The target is a bacterial SMI1/KNR4 family protein.

Target sequence: MIPTYWRNFITVNDIIGCDFEVSEEDDLSQLGADMRIMSIEQCISEATECYPGIVALKEGYVPVAMCLAGSGDYYYIKTTEGENGSLYRVYHDAVDGNHIASSGIEKVLNRYVSLL

Starting antibody Fv, with its heavy chain (HC) and light chain (LC) each numbered sequentially: VH: EVQLQESGPSLVKPSQTLSLTCSVTGDSITLHYWSWIRKFPGNKLEYMGYIHHHGDAGYHPSLKSRISITRDTSKNQYYLQLNSVTTEDTATYYCASDDGNVWGAGTTVTVSS VL: DIVLTQSPATLSVTPGDSVSLSCRASQSVKKALHWYQQKSHESPRLLIKYASVSISGIPSRFSGSGSGTDFTLSINSVETEDFGMYFCQQSASFPLTFGGGTKLEIK

Co-folded model of the target and the binder:
């Protein structure tokens, strides 16, 4: 389920379908991030219809942005962190049985609101 | 248990299009990212690209102008198309789950006059 | 593209020896470095994922370590079935890339 605080963030700021870049210098993982904010329908589809979303959802991670960098590694929030939470990259090869491998999740921003 | 099997021609002439099929059993192809990898003579492996849930694909930049990866969910198959092949495209072609856990047996394609 | 350099190119050993295979990345791949084995006439087999994560069904004599740019695959007490090619592969940055391989052969 996509949290209400995220739904409010994307609607209040009118950013559904908008593109964002985080430079290698600003990306905490130093890889750089290039993304498009997904609609709620896209988030639900990605979280429930394919991996890694299916397993990530069980661990409280929900996908919120698609990857434009070519790797197919989408961007996620962790719902237990709430509206002050971080933005993550989840490597799409990160499924380890019923879990996401800890090395398969990289923090991009300490606060996802910093995308603005 | 997920299984993958490549099929297609073993010999292709230069300038023609190489077309391969990966048949997937044991899981729906919509659930995972799927890739094509090739191994050249001399044991060099090249990741060619992937296809994911929404049917979008990502391609190795050196192949971007001549590669296409597509799928048919009703047949549970995905495909490689490589245009304008040269002898340098001679390789063993593998389909694989993009997480590396499952590989097809591979199919050797020779590009020769 | 991230270049992965494997060394040595060939490693000749006697069964029972313990060995280490090196993989160096041209830039940091964090922990997103994976090891494959490929024997003659077989498909690659995933041995180690994310630098050090064990794969079900892989003998415990295989282990991995490293982070950033320097990675090691260790085989404790090589067995005759272990001879073949070993490849590292990174998944941190697109395009995904493989190392040139290390051939492990009988002395």
């Amino acid at each position: 389920m996509i949290p209400t605080y995220w739904r409010n963030f994307i609607t209040v700021n009118d950013i559904i379908g908008c593109d964002f870049e985080v430079s290698e210098e600003d990306d905490l993982s130093q890889l750089g991030a290039d993304m498009r904010i997904m609609s709620i329908e896209q988030c639900i589809s990605e979280a429930t219809e394919c991996y890694p979303g299916i397993v990530a959802l069980k661990e409280g991670y929900v996908p919120v942005a698609m990857c434009l960098a070519g790797s197919g590694d989408y961007y996620y929030i962790k719902t237990t962190e709430g509206e002050n939470g971080s933005l993550y990259r989840v490597y799409h090869d990160a499924v380890d049985g019923n879990h996401i491998a800890s090395s398969g999740i990289e923090k991009v921003l300490n606060r996802y609101v910093s995308l603005l | 248990e997920v299984q993958l099997q490549e099929s297609g021609p073993s010999l292709v002439k230069p300038s023609q299009t190489l077309s391969l099929t990966c048949s997937v059993t044991g899981d729906s192809i919509t659930l995972h990212y799927w890739s094509w990898i090739r191994k050249f003579p001399g044991n060099k492996l090249e990741y060619m690209g992937y296809i994911h849930h929404h049917g979008d694909a990502g391609y190795h930049p050196s192949l971007k102008s001549r590669i296409s990866i597509t799928r048919d969910t009703s047949k549970n198959q995905y495909y490689l198309q490589l245009n304008s092949v040269t002898t340098e495209d001679t390789a063993t072609y593998y389909c694989a789950s993009d997480d590396g856990n499952v590989w097809g047996a591979g199919t050797t394609v020779t590009v020769s006059s | 593209d991230i270049v992965l350099t494997q060394s040595p190119a060939t490693l000749s050993v006697t069964p029972g020896d313990s060995v280490s295979l090196s993989c160096r990345a041209s830039q940091s791949v964090k922990k997103a470095l994976h090891w494959y084995q490929q024997k003659s006439h077989e498909s690659p087999r995933l041995l180690i994922k994310y630098a050090s994560v064990s794969i079900s069904g892989i003998p415990s004599r295989f282990s991995g370590s490293g982070s950033g740019t320097d990675f090691t695959l260790s085989i404790n007490s090589v067995e005759t079935e272990d001879f073949g090619m070993y490849f590292c592969q990174q998944s941190a940055s697109f395009p995904l890339t493989f190392g040139g391989g290390t051939k492990l052969e009988i002395k």

All structures and binding outcomes here are computational predictions, and none has been measured.

The first mutant combines HC Tyr33→Ser, LC Ser91→Thr and LC Phe94→Thr, and it scores far below the starting design. No reliable pose emerges, so only the original contacts offer clues. HC Tyr33 hydrogen-bonds to the backbone of target Gly72 and rests against His92, LC Ser91 hydrogen-bonds to target Asp93, and LC Phe94 covers target Gly70 and Ser71. Small polar side chains probably cannot fill the space the rings leave.

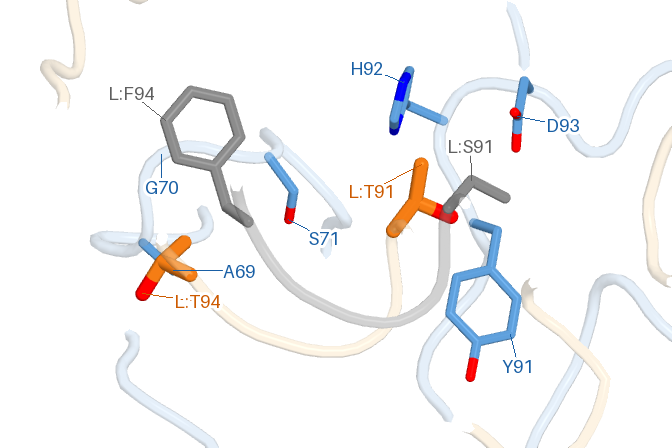
LC Ser91→Thr and Phe94→Thr near target Gly70, Ser71 and Asp93, with old side chains gray, new ones orange and target residues blue. Only one of the repeated predictions is pictured each time, with dashes for its possible hydrogen bonds; the text goes by what most predictions agree on, which may be fewer bonds.

With HC His53→Tyr and LC Tyr50→Phe, the prediction is level with the start, which remains the running best. HC Tyr53 hydrogen-bonds to target Glu46, whereas the histidine reached Glu49. LC Phe50 gives up a hydrogen bond to target Asp93 but still lies against Tyr91, Asp93, Ala94, Ser103 and Gly104, suggesting that the ring matters more than its hydroxyl.

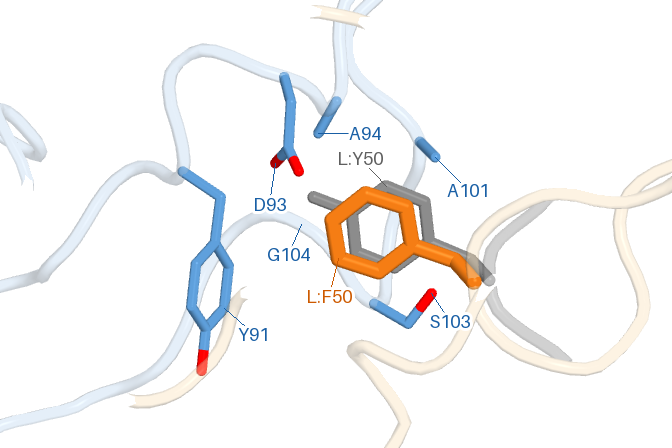
LC Tyr50→Phe beside target Tyr91, Asp93, Ala94, Ser103 and Gly104.

Pairing HC His32→Val with LC Lys49→Arg puts the design far behind in the prediction. Originally, HC His32 leans on target Tyr51, and the framework residue LC Lys49 hydrogen-bonds to the backbone of target Asp93. Valine may be too short, or arginine too bulky, but the mutant's placement is too uncertain to tell.

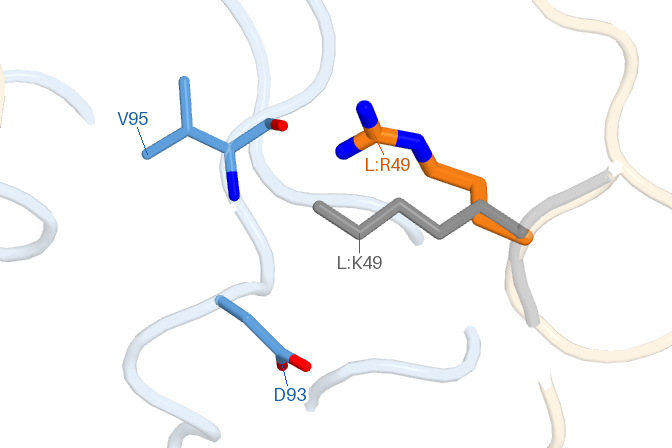
LC Lys49→Arg, laid onto the earlier design's pose, near target Asp93 and Val95.

The mutant carrying HC His52→Asp, HC Asp98→Glu and LC Lys30→Arg scores far below the running best, again without a dependable pose. Before mutation, HC His52 grazes target Tyr74, HC Asp98 hydrogen-bonds to target His92, and LC Lys30 touches target Ser29 and Glu106. An added negative charge could suit this acidic surface poorly, and the longer glutamate could overshoot its partner.

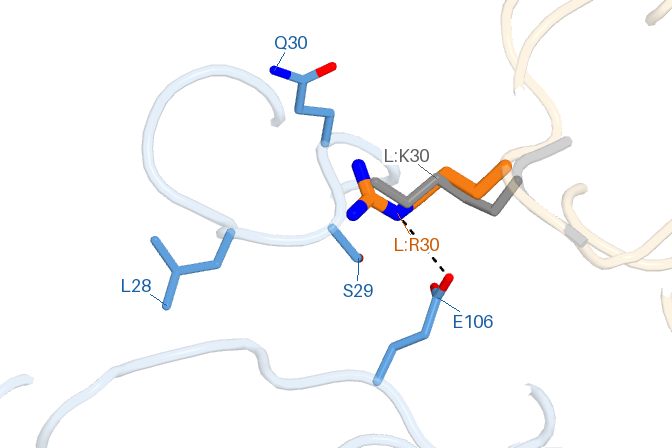
LC Lys30→Arg near target Ser29 and Glu106.

Together, HC Leu31→Lys, LC Lys30→Arg and LC Lys31→Arg come out behind in the prediction. HC Lys31 preserves the backbone hydrogen bond and packing with target Tyr51. LC Arg30 adds a salt bridge to target Glu106 and a hydrogen bond to the Ser29 backbone, while LC Arg31 bonds to target Ser103. HC His53 loses its bond to target Glu49. The new polar contacts may not repay the cost of ordering and desolvating long side chains.

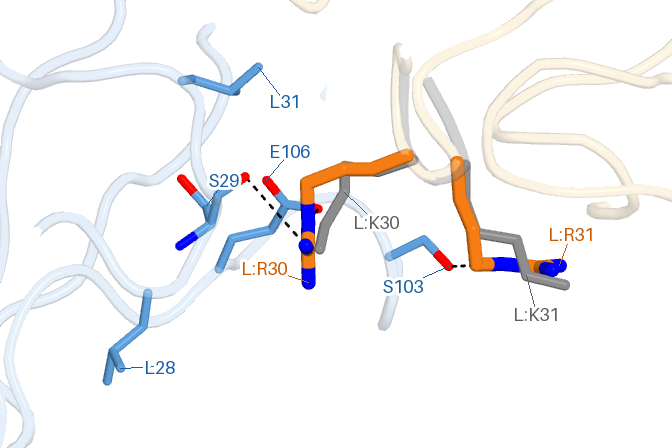
LC Lys30→Arg and Lys31→Arg beside target Ser29, Ser103 and Glu106.

HC Tyr33→Ala with LC Ser91→Thr scores far below the running best. The model cannot place this mutant with confidence. Alanine removes the ring that met target Gly72 and His92, and threonine adds a methyl group beside target Asp93. The first mutant also altered both positions, so their effects remain entangled.

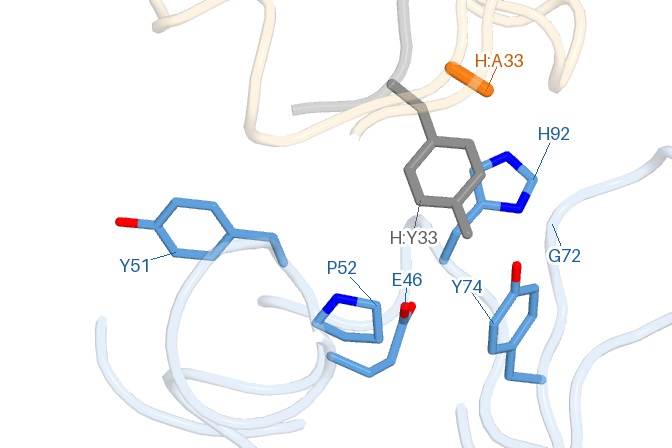
HC Tyr33→Ala near target Tyr51, Gly72 and His92.

Next come HC His54→Val, HC Gly58→Ser and LC Lys31→Gln, which score above the running best and are carried forward. HC Val54 drops the histidine's hydrogen bond to target Ser45 and makes no lasting contact. HC Ser58 only brushes target Gly70, as glycine did, and LC Gln31 stays against target Ser103. Nearby, HC Tyr33 gains packing on target Cys50, and HC His53 switches its hydrogen bond from target Glu49 to Glu46. The benefit may lie in this resettling of neighbors, though no single mutation can be credited.

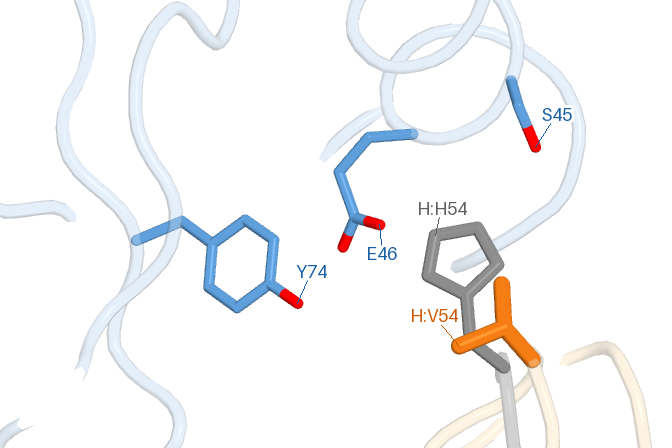
HC His54→Val near target Ser45, Glu46 and Tyr74.

On that background, LC Tyr50→Phe and LC Ile55→Gln come out ahead in the prediction, and the mutant becomes the running best. LC Phe50 again keeps the ring's broad packing without the bond to target Asp93. LC Gln55 just reaches target Asp96, where isoleucine had no stable contact. LC Ala32 now meets target Tyr91, and LC Leu96 meets target His92. Since Phe50 also appeared in a level mutant, the gain may depend on Gln55 or on the background.

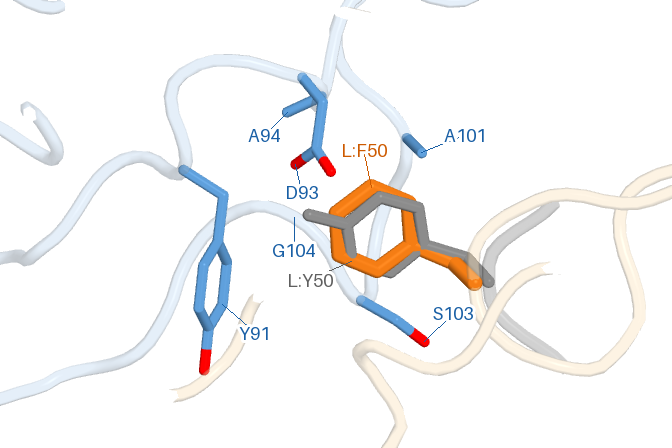
LC Tyr50→Phe among target Tyr91, Asp93, Ala94, Ser103 and Gly104.

Introducing LC Gln31→Arg, LC Ala32→Leu and LC Ser91→Tyr leaves the design far behind in the prediction. LC Arg31 loses glutamine's hydrogen bond to target Ser103, while LC Leu32 still touches target Tyr91. LC Tyr91 spreads across target Tyr91, His92 and Asp93, bonding to His92 in place of Asp93. LC Phe50 loses its packing on target Asp93, and LC Lys49 its bond to the target Val95 backbone. The added bulk plausibly crowds a closely fitted patch.

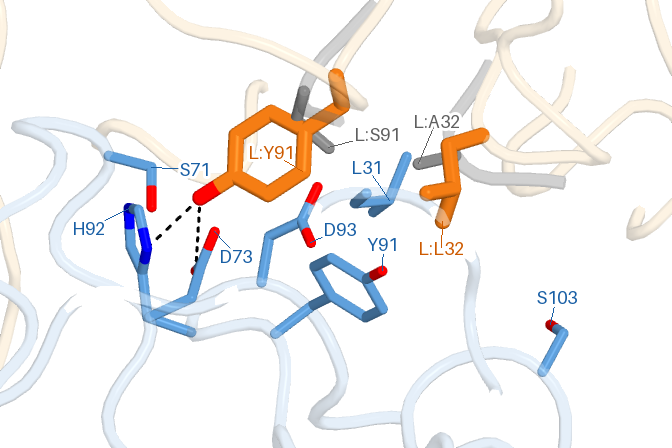
LC Ser91→Tyr and Ala32→Leu beside target Tyr91, His92 and Asp93.

On its own, HC Asp99→Thr scores about level with the running best and is not kept. Threonine rests on target Asp93 as aspartate did, so a negative charge seems unnecessary here. Elsewhere, HC Ser58 gains a hydrogen bond to the target Gly70 backbone, while HC His52 loses its bonds to target Glu46 and Tyr74, changes that may offset each other.

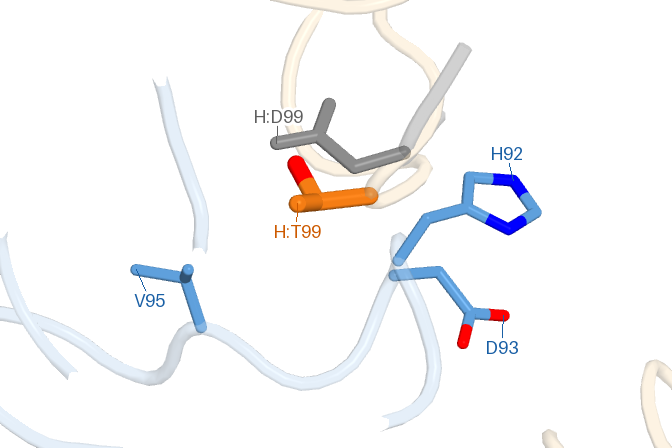
HC Asp99→Thr near target His92, Asp93 and Val95.

A mutant with HC Leu31→Phe, HC Tyr33→Asn and HC His53→Arg scores far below the running best. HC Phe31 keeps the backbone bond to target Tyr51 but shifts its packing to Glu49, and HC Arg53 forms a salt bridge with target Glu46. HC Asn33 hardly reaches target Gly72 and His92, giving up tyrosine's hydrogen bonds to Glu46 and Gly72. HC His52 also leaves target Tyr74. The salt bridge apparently cannot make up for the lost fit.

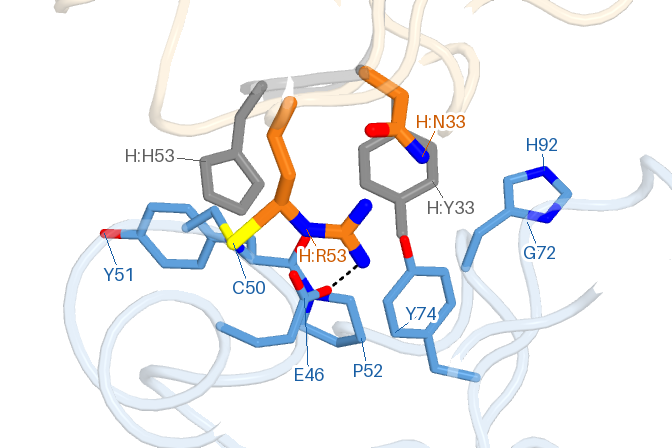
HC His53→Arg and Tyr33→Asn near target Glu46, Cys50, Gly72 and His92.

Combining HC Leu31→Phe with HC Ser58→Pro comes out far behind in the prediction. HC Phe31 lies against target Glu49 and Tyr51 with its backbone bond intact, and HC Pro58 presses on target Gly70. However, HC His53 no longer hydrogen-bonds to target Glu46, and LC Leu96 leaves target His92. Proline may strain the backbone, but the contacts alone do not explain so large a drop.

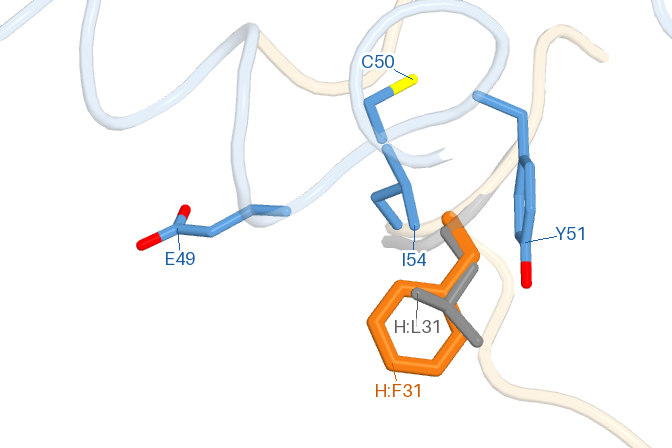
HC Leu31→Phe beside target Glu49, Cys50 and Tyr51.

With LC His34→Glu and LC Ala92→Ser, the design scores far below the running best. LC Ser92 touches target Leu31 much as alanine did. LC Glu34, however, replaces a hydrogen bond to target Asp93 with a nearby negative charge, making repulsion the likely cause. The bonds from LC Ser91 to target Asp93 and from HC Tyr33 to target Gly72 also disappear.

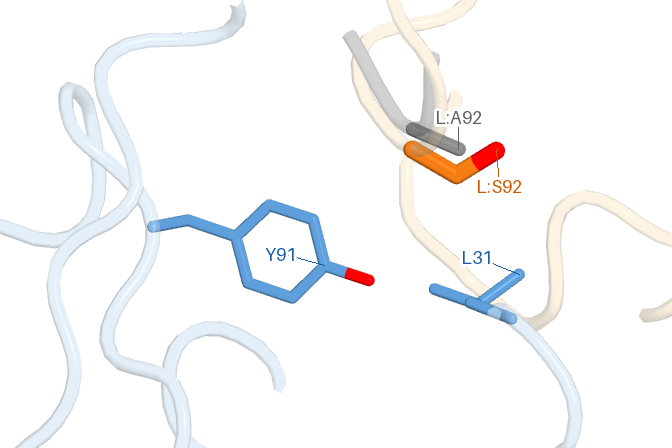
LC Ala92→Ser near target Leu31 and Tyr91.

LC Lys49→Asn and LC Phe50→Leu together fall far behind in the prediction. No trustworthy pose remains. In the running best, LC Lys49 hydrogen-bonds to the backbone of target Asp93 and Val95, and LC Phe50 covers the patch around target Tyr91 and Ala94. Asparagine probably lacks the reach, and leucine the broad, flat face.

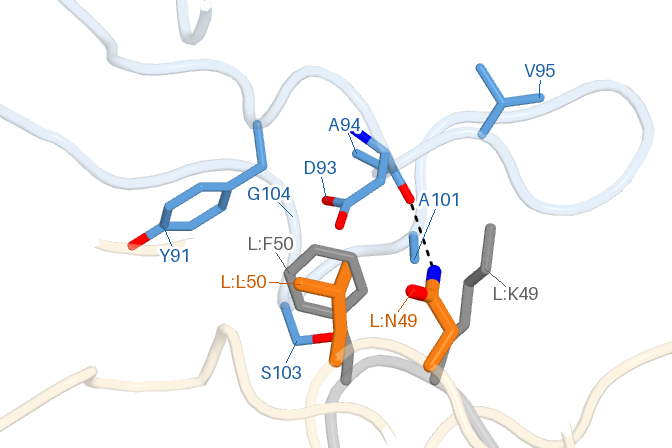
LC Phe50→Leu and Lys49→Asn near target Tyr91, Asp93, Ala94 and Val95.

The single mutation LC Ser54→Leu leaves the prediction essentially unchanged and is not carried forward. Neither side chain makes sustained contact with the target, so the added hydrophobic surface appears to have nothing to bury against.

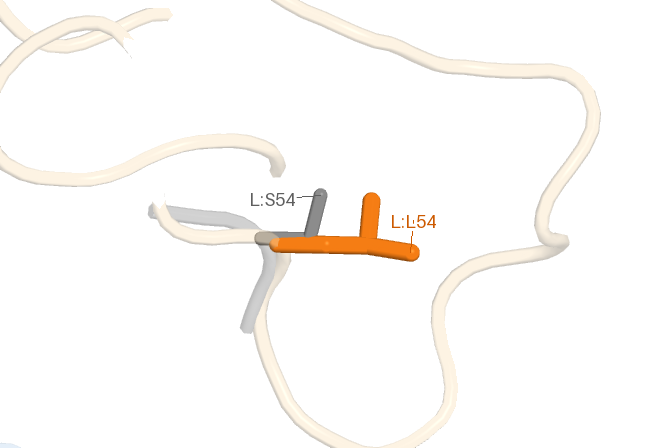
LC Ser54→Leu, with no target residue close enough to be drawn.

The combination of HC Tyr33→Leu, HC Asp98→Gln and LC His34→Lys scores below the running best. HC Leu33 only skims target Cys50, Gly72 and His92, and HC Gln98 bonds to the target Ser71 backbone instead of His92. LC Lys34 forms a salt bridge with target Asp93, but LC Ser91 loses its bond to that residue, and HC Tyr50 its bond to target Gly70. The favorable charge pair seems outweighed by these losses.

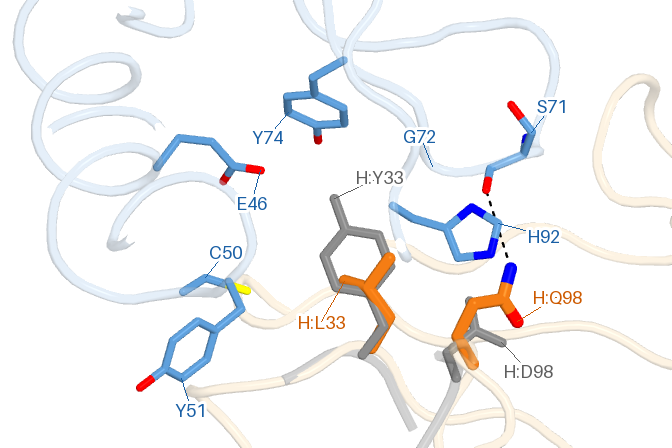
HC Tyr33→Leu and Asp98→Gln near target Cys50, Ser71, Gly72 and His92.

LC Leu96→Lys comes out ahead in the prediction and becomes the running best. Leucine packed against target His92, whereas lysine forms a salt bridge with target Asp93, leaving the hydrogen bonds from LC His34 and Ser91 in place. HC Tyr33 loses its touch on target Cys50. This mutation is tested alone, so the gain belongs to it, most likely because it complements the aspartate's charge without displacing its other partners.

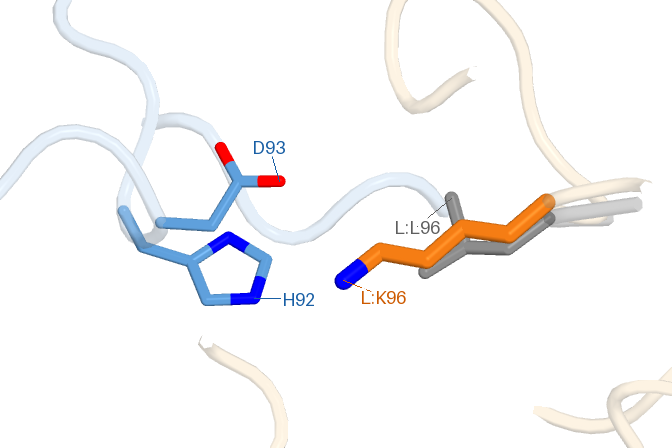
LC Leu96→Lys beside target His92 and Asp93.

This mutant is the best overall, scoring far above the start with a confidently predicted interface. It carries HC His54→Val and Gly58→Ser, together with LC Lys31→Gln, Tyr50→Phe, Ile55→Gln and Leu96→Lys.

Final sequence: VH: EVQLQESGPSLVKPSQTLSLTCSVTGDSITLHYWSWIRKFPGNKLEYMGYIHHVGDASYHPSLKSRISITRDTSKNQYYLQLNSVTTEDTATYYCASDDGNVWGAGTTVTVSS VL: DIVLTQSPATLSVTPGDSVSLSCRASQSVKQALHWYQQKSHESPRLLIKFASVSQSGIPSRFSGSGSGTDFTLSINSVETEDFGMYFCQQSASFPKTFGGGTKLEIK

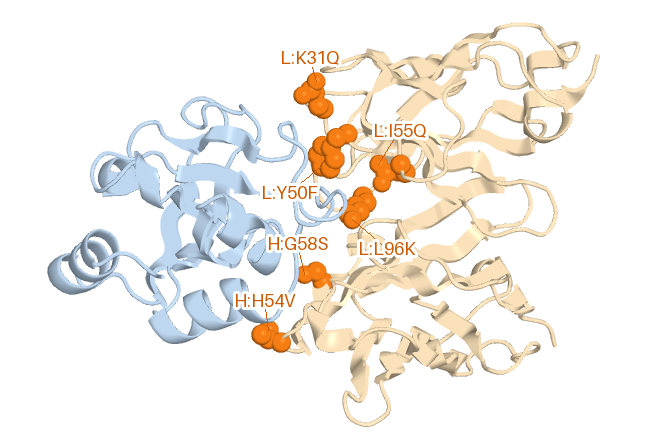
The whole final complex, with the target pale blue, the binder pale orange and side chains that differ from the start shown as orange spheres.

The predictions favor a binder that surrounds target Asp93 with hydrogen-bond donors and a well-placed positive charge: histidine at LC 34, a small serine at LC 91, lysine at LC 96, and lysine at LC 49 reaching the target backbone. They also favor aromatic rings over the glycine-containing loops, with HC Tyr33, HC Tyr50 and LC Phe94 along target Gly70 to Gly72, and LC Phe50 across target Tyr91, Ala94 and Gly104. HC Asp98 supplies a hydrogen bond to target His92, HC His52 and His53 bond to target Glu46, and HC Leu31 and His32 hold target Tyr51. HC 99 tolerates threonine, and LC 54 tolerates leucine.

The designs predicted to fare worse suggest avoiding a smaller side chain at HC 33, extra bulk at LC 32 or 91, and a negative charge at LC 34, although each of these was tested only alongside other mutations. A new salt bridge is no guarantee of improvement, and the one that accompanies a predicted gain leaves the surrounding hydrogen bonds intact.